The target was holo-[acyl-carrier-protein] synthase from Lysinibacillus.

Target sequence: MIIGLGFDLIDLTRITQLLERNNSGLEKLFFTDLEREQFEKIKNMKRRIEWVAGRIAAKEAFVKAIGTGFAKNVGFQEIEIISNPLGKPEVKYLKPIELIFPAYHNVEFFLTITHSQLSAGAVVVIQGIPTIKE

Starting binder sequence: GLSEEEIEELFDIMDKLFDKLGNKFEEMKAEAKKLEGKSGEAFKEKVRDFATRSFRAVMALDSFIQELKNQ

Computed backbone of the complex, before any changes:
Amino acid sequence: MIIGLGFDLIDLTRITQLLERNNSGLEKLFFTDLEREQFEKIKNMKRRIEWVAGRIAAKEAFVKAIGTGFAKNVGFQEIEIISNPLGKPEVKYLKPIELIFPAYHNVEFFLTITHSQLSAGAVVVIQGIPTIKE
Amino acid sequence: GLSEEEIEELFDIMDKLFDKLGNKFEEMKAEAKKLEGKSGEAFKEKVRDFATRSFRAVMALDSFIQELKNQ
Repeated sequence: MIIGLGFDLIDLTRITQLLERNNSGLEKLFFTDLEREQFEKIKNMKRRIEWVAGRIAAKEAFVKAIGTGFAKNVGFQEIEIISNPLGKPEVKYLKPIELIFPAYHNVEFFLTITHSQLSAGAVVVIQGIPTIKE
Repeated sequence: GLSEEEIEELFDIMDKLFDKLGNKFEEMKAEAKKLEGKSGEAFKEKVRDFATRSFRAVMALDSFIQELKNQ
């Protein structure tokens, strides 16, 4: 069953300004080490802007989908979004799932990221099966 | 409102803060890797929380400076 849904939009103009000012603090604070490794391979500035904005929107959408906000169990360093070999971004929660969904099993995350000239948007859907019998 | 030069100065201050917080996070992360056991894991959690709170704080500052720019 669907147990969570989140959506977020990020302004590309704002991200463009941050990246053009050569601000490495953004990537250090926001990305996991593995995400930074993927980001470092991207040389084109437009794609770098889209990558950063998309990941911010996706992690914000993930937090909204679980409904807890930025508590100690859920922060940007516990949410990891890596492109698979086909280039599709996939989201992982890096801590035990029972910390956020103790009443469910087979919890799955579905992520989509899209861009326009002005925005990056993301939707997260969370699916799970109740563990407790009626 | 504020001149373009004053707004640029505020963004320069924000950039320096981003860099300092990013560097501090990397230092704390490196120190956390040296620690073992339950106290080490507790410190690693605080280090990750620092990163998230720091990022949100600087993004809020960016939003505030953008508001001042548009006055």

Every structure and binding effect described here was predicted by computation, not measured.

## Trial 1: D12N and R53L

With D12N and R53L, the binder was predicted to fall far short of the starting design, and no reliable pose emerged. On the binder's first helix, D12 had formed a salt bridge with target R21, which neutral asparagine cannot do. Binder R53 had no stable target contact. The lost charge was a plausible cause, though the mutations were not separated.

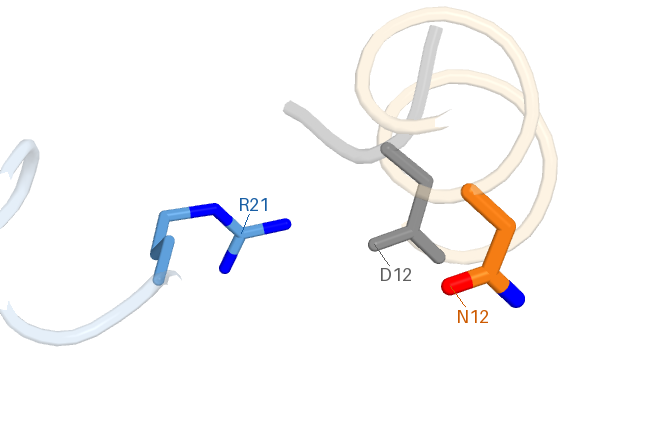
D12N beside target R21, overlaid on the earlier pose, with the old side chain gray, the new one orange and the target blue. Dashes in these pictures mark polar contacts in a single prediction; the text follows the consensus of the predictions, so the two can differ.

## Trial 2: F18R and D62Y

The sequence containing F18R and D62Y was predicted to bind much more loosely, again without a dependable pose. Binder F18 had rested against target N23, G25, L26 and L29, and D62, on the second helix, had paired with target R14. Either placing a charge among leucines or removing the arginine's partner could have been costly.

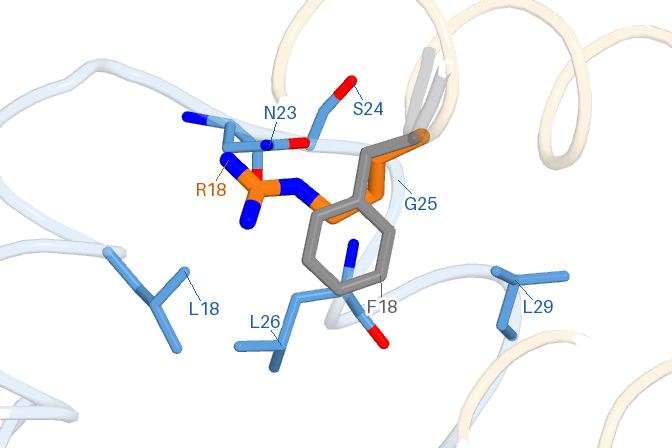
F18R overlaid on the earlier pose, near target N23, G25, L26 and L29.

## Trial 3: R48N and Q66N

For R48N with Q66N, the computed verdict was a large gain, and both were carried forward. Binder R48 had bridged to target E78 but also lay near the like charge of target K95. Asparagine kept the packing against target Q77 and may have relieved that repulsion. At binder position 66, a hydrogen bond to target Q17 dwindled to a graze, while binder K33 gained a salt bridge with target D33.

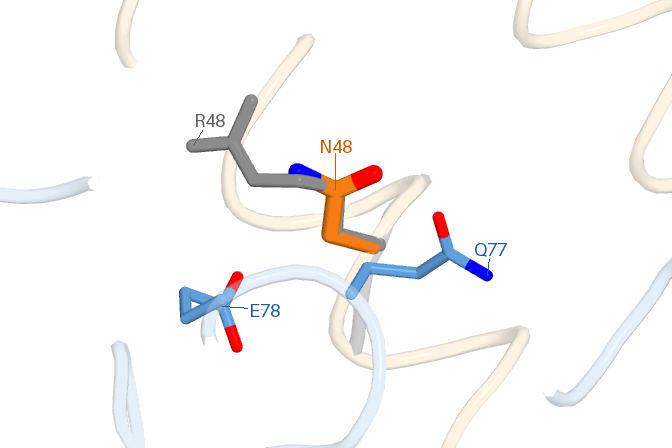
R48N with target Q77 and E78.

## Trial 4: M14R and F64K

Carrying M14R and F64K, the binder was expected to bind far worse than the best design so far, and had no convincing pose. Binder M14 had only brushed target L18, and F64 had no lasting target contact. Both mutations replaced a hydrophobic side chain with a positive one, so a disturbance of the binder's own fold was possible.

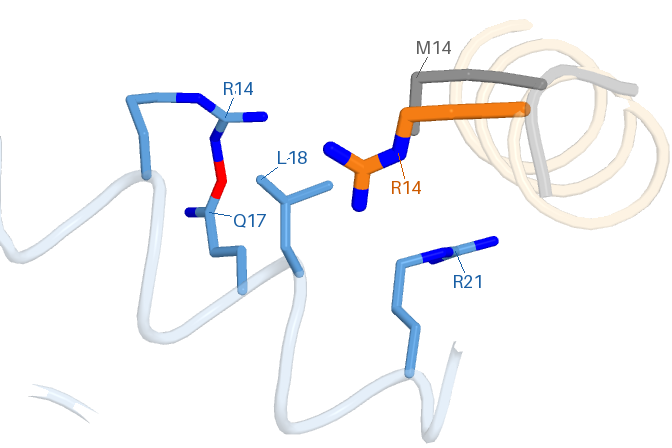
M14R overlaid on the earlier pose, near target R14, Q17, L18 and R21.

## Trial 5: S54M and R56K

S54M with R56K probably meant a large loss in predicted affinity. Methionine lay against target L29 as serine had, and lysine kept the arginine's packing on target F70 and F76 while adding a salt bridge to target E60. Binder E45 lost a bridge to target K72, but these contacts did not readily explain so large a drop.

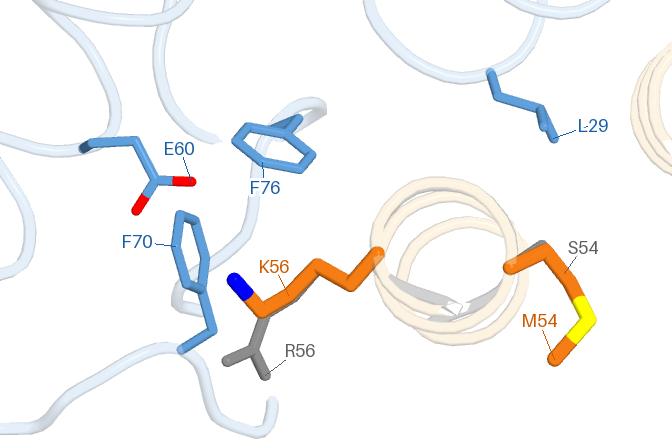
S54M and R56K with target L29, E60, F70 and F76.

## Trial 6: E26D and D49E

The variant with E26D and D49E was predicted to bind much worse. The shorter acid at binder position 26 kept its salt bridge with target R36 and added one with target K28. Binder position 49 lost a faint contact with target A71, and binder K33 parted from target D33. As in the previous trial, a new ion pair was no guarantee of improvement.

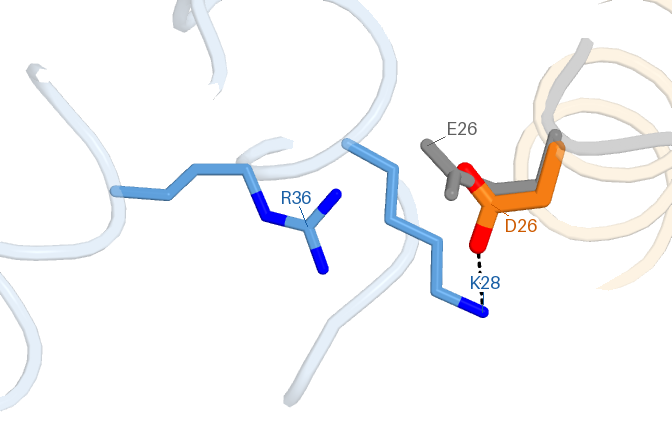
E26D with target K28 and R36.

## Trial 7: M14R and E31I

With M14R and E31I, the binder outperformed the best design so far in the predictions, and both mutations were kept. Where methionine had grazed target L18, arginine packed against it and hydrogen-bonded to target Q17, despite the nearby positive charge of target R21. Its long stem and polar tip seemed to suit this mixed surface. Binder F11 shifted from target R21 to Q17, while binder position 31 still had no stable contact. In hindsight, F64K was the likelier cause of the loss in trial 4.

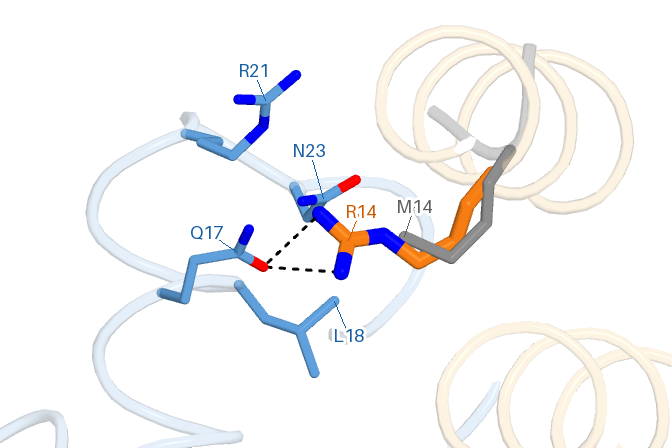
M14R with target Q17, L18, R21 and N23.

## Trial 8: F25I and N48H

The sequence containing F25I and N48H bound far more loosely in the model. Binder F25 had spanned target K28, L29 and Q77, whereas isoleucine reached only L29. Histidine at binder position 48 stayed against target Q77 but lacked the hydrogen bond that N48 made to target E78 in the best design so far. Either loss could have mattered.

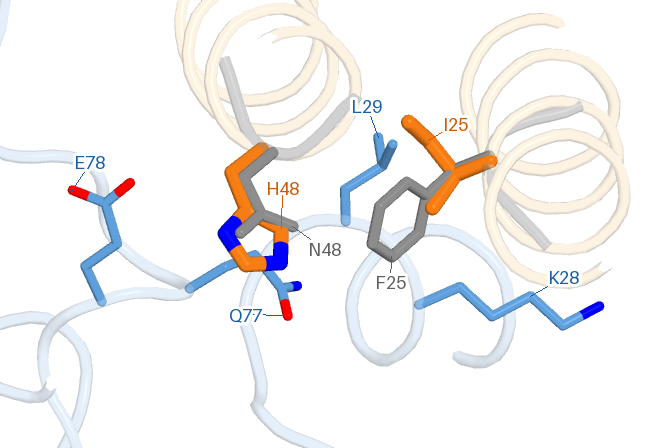
F25I and N48H with target K28, L29, Q77 and E78.

## Trial 9: R14W and F25L

For R14W with F25L, the computed verdict was a large loss. Tryptophan at binder position 14 kept none of the arginine's contacts, and leucine at 25 touched only target L29. Binder E8 and D12 also lost their salt bridges to target R21, suggesting that the first helix had loosened more widely.

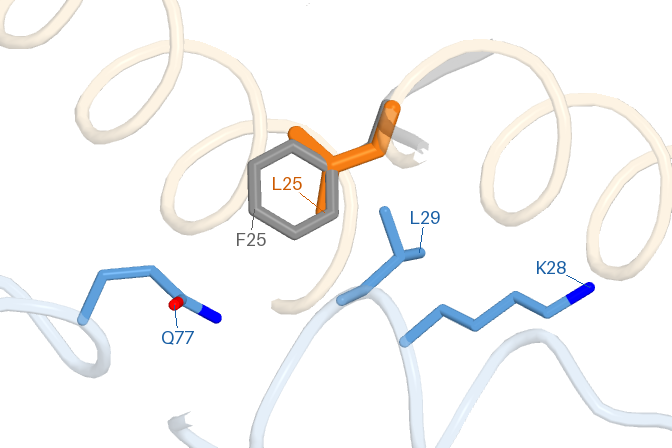
F25L with target K28, L29 and Q77.

## Trial 10: F11L and M59F

Carrying F11L and M59F, the binder was predicted to bind far worse, and no trustworthy pose was found. Binder F11 had lain against target Q17. Binder M59 had packed on target L18, with a backbone hydrogen bond to target R14. A rigid ring may have fitted poorly where flexible methionine had sat, although the smaller side chain at 11 could also have contributed.

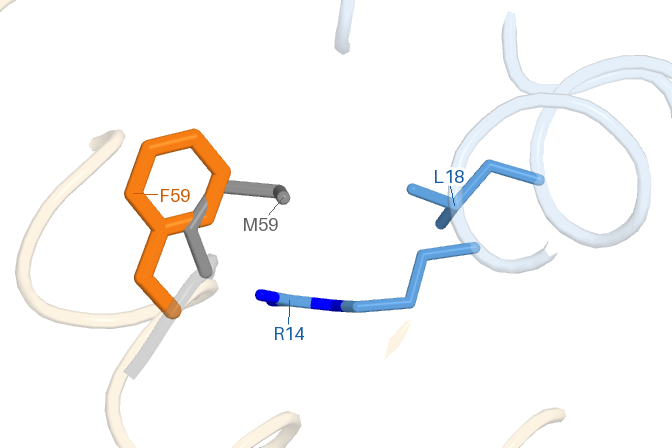
M59F overlaid on the earlier pose, near target R14 and L18.

## Trial 11: R14Q and F25I

R14Q with F25I probably brought a large fall in modelled affinity. Glutamine at binder position 14 lost the hydrogen bond to target Q17 and only skimmed target L18. Isoleucine at 25 reached target K28 and L29 this time, but still missed Q77. Both replacements appeared too short for the contacts of their predecessors.

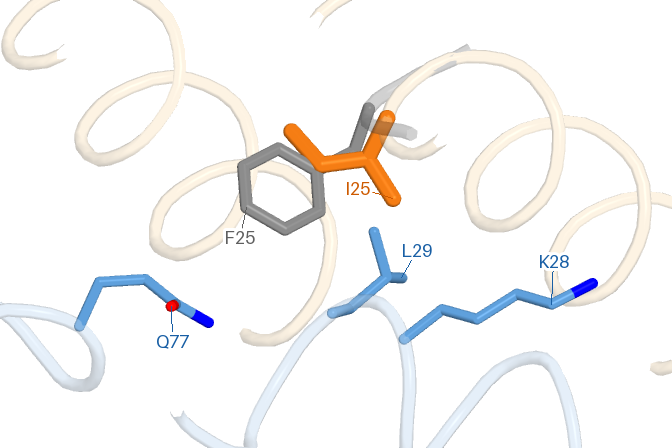
F25I with target K28, L29 and Q77.

## Trial 12: K16F and F64L

The variant with K16F and F64L was predicted to bind about as well as the best design so far, and was not kept. Neither binder position engaged the target steadily, before or after. That leucine was tolerated at 64, unlike lysine in trial 4, suggested that the binder needed a hydrophobic residue there for its own structure.

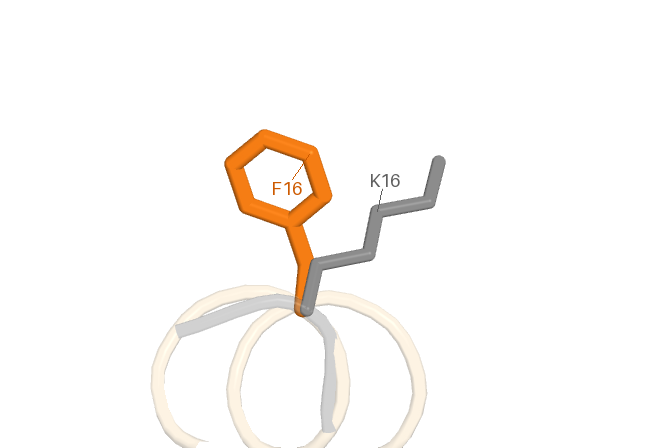
K16F, with no target residue near enough to be drawn.

## Trial 13: E26Y and F55W

With E26Y and F55W, the binder was predicted to perform like the best design so far, which stayed unchanged. Tyrosine at binder position 26 replaced the salt bridge to target R36 with a hydrogen bond. Tryptophan at 55 kept the packing against target L26, L29, F30, I56 and F76, and hydrogen-bonded to the backbone of L26. This hydrophobic pocket apparently had room for a larger ring, though opposing effects of the two mutations may have cancelled.

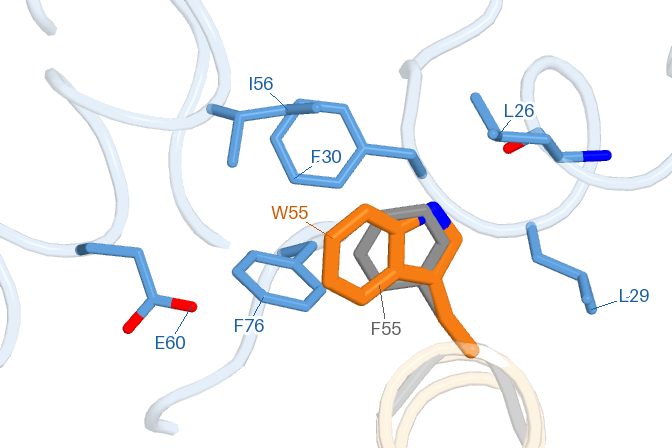
F55W with target L26, L29, F30, I56 and F76.

## Trial 14: F11R and F25L

The sequence containing F11R and F25L was expected to bind much more loosely. Arginine at binder position 11 stayed against target Q17 and added a hydrogen bond to it, but leucine at 25 again lost target K28 and Q77. Every replacement of binder F25 had now lost Q77 and accompanied a large drop, pointing to a need for the ring, although none was tried alone.

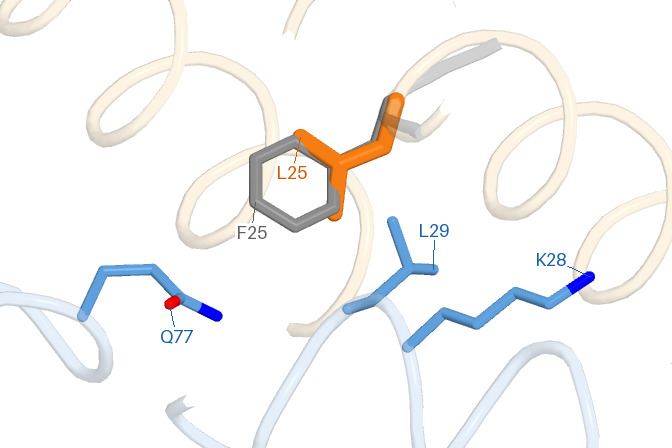
F25L with target K28, L29 and Q77.

## Trial 15: E45N and F55I

For E45N with F55I, the computed verdict was a loss. At binder position 45, the salt bridge to target K95 became a hydrogen bond. Isoleucine at 55 retained target L29, F30 and F76 but no longer reached L26 or I56. Weaker charge pairing and an underfilled pocket were both plausible causes.

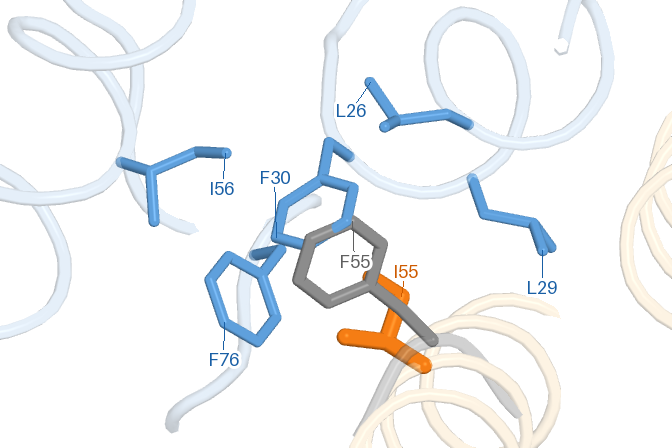
F55I with target L26, L29, F30, I56 and F76.

## Trial 16: F11Y and N66Q

Carrying F11Y and N66Q, the binder was predicted to bind like the best design so far, and neither mutation was retained. Tyrosine lay against target Q17 just as phenylalanine had. Binder N66 had merely grazed target R14, and glutamine made no stable contact. Since restoring Q66 had no apparent cost, R48N was the likelier source of the gain in trial 3.

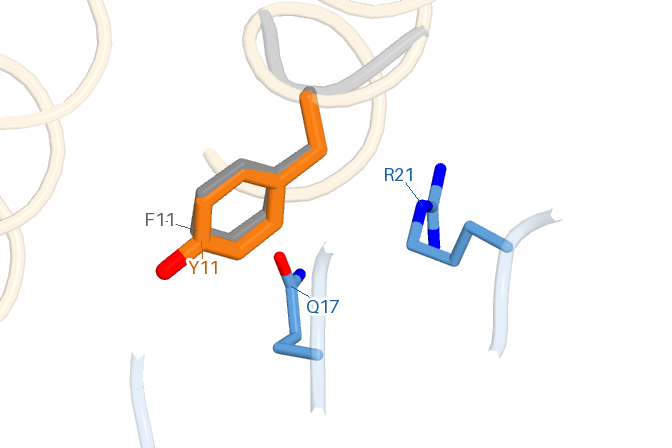
F11Y with target Q17 and R21.

## Trial 17: E45D and A51S

E45D with A51S probably made no real difference to predicted affinity, and the pair was not kept. Aspartate preserved the salt bridge to target K95, so the acid's length seemed unimportant there. Serine at binder position 51 exchanged alanine's packing on target L29 for a hydrogen bond to its backbone.

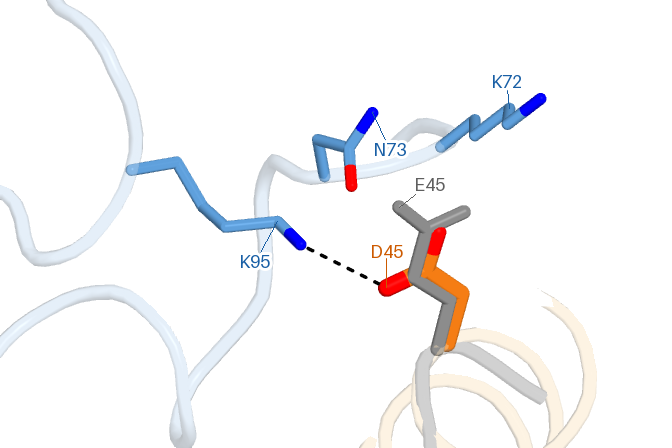
E45D with target K72, N73 and K95.

## What the predictions favored

The best design overall came from trial 7 and carried M14R, E31I, R48N and Q66N. It was predicted to bind far better than the starting design, with a confidently modelled interface.

Final binder sequence: GLSEEEIEELFDIRDKLFDKLGNKFEEMKAIAKKLEGKSGEAFKEKVNDFATRSFRAVMALDSFINELKNQ

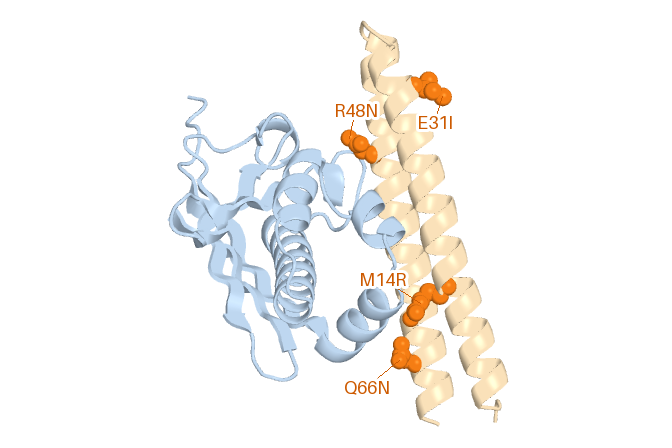
The final complex, with the target pale blue, the binder pale orange and the side chains that differ from the start as orange spheres.

The predictions favored large aromatic side chains over the target's hydrophobic patch around L26, L29, F30 and F76: phenylalanine at binder positions 18 and 25, and phenylalanine or tryptophan at 55. Beside target Q17 and L18, they favored phenylalanine or tyrosine at binder position 11, arginine at 14 and methionine at 59.

Around this core, binder acids met target bases: E8 and D12 paired with target R21, D62 with target R14, E26 with target R36, and either acid at 45 with target K95. Neutral asparagine suited binder position 48, between target Q77, E78 and K95.

The changes to avoid were smaller aliphatic residues at binder positions 25 and 55, a charge at 18 or 64, and loss of the acids at 12, 45 and 62. Because mutations always came in pairs, these preferences remained inferences, and an added salt bridge or hydrogen bond did not by itself signal tighter predicted binding.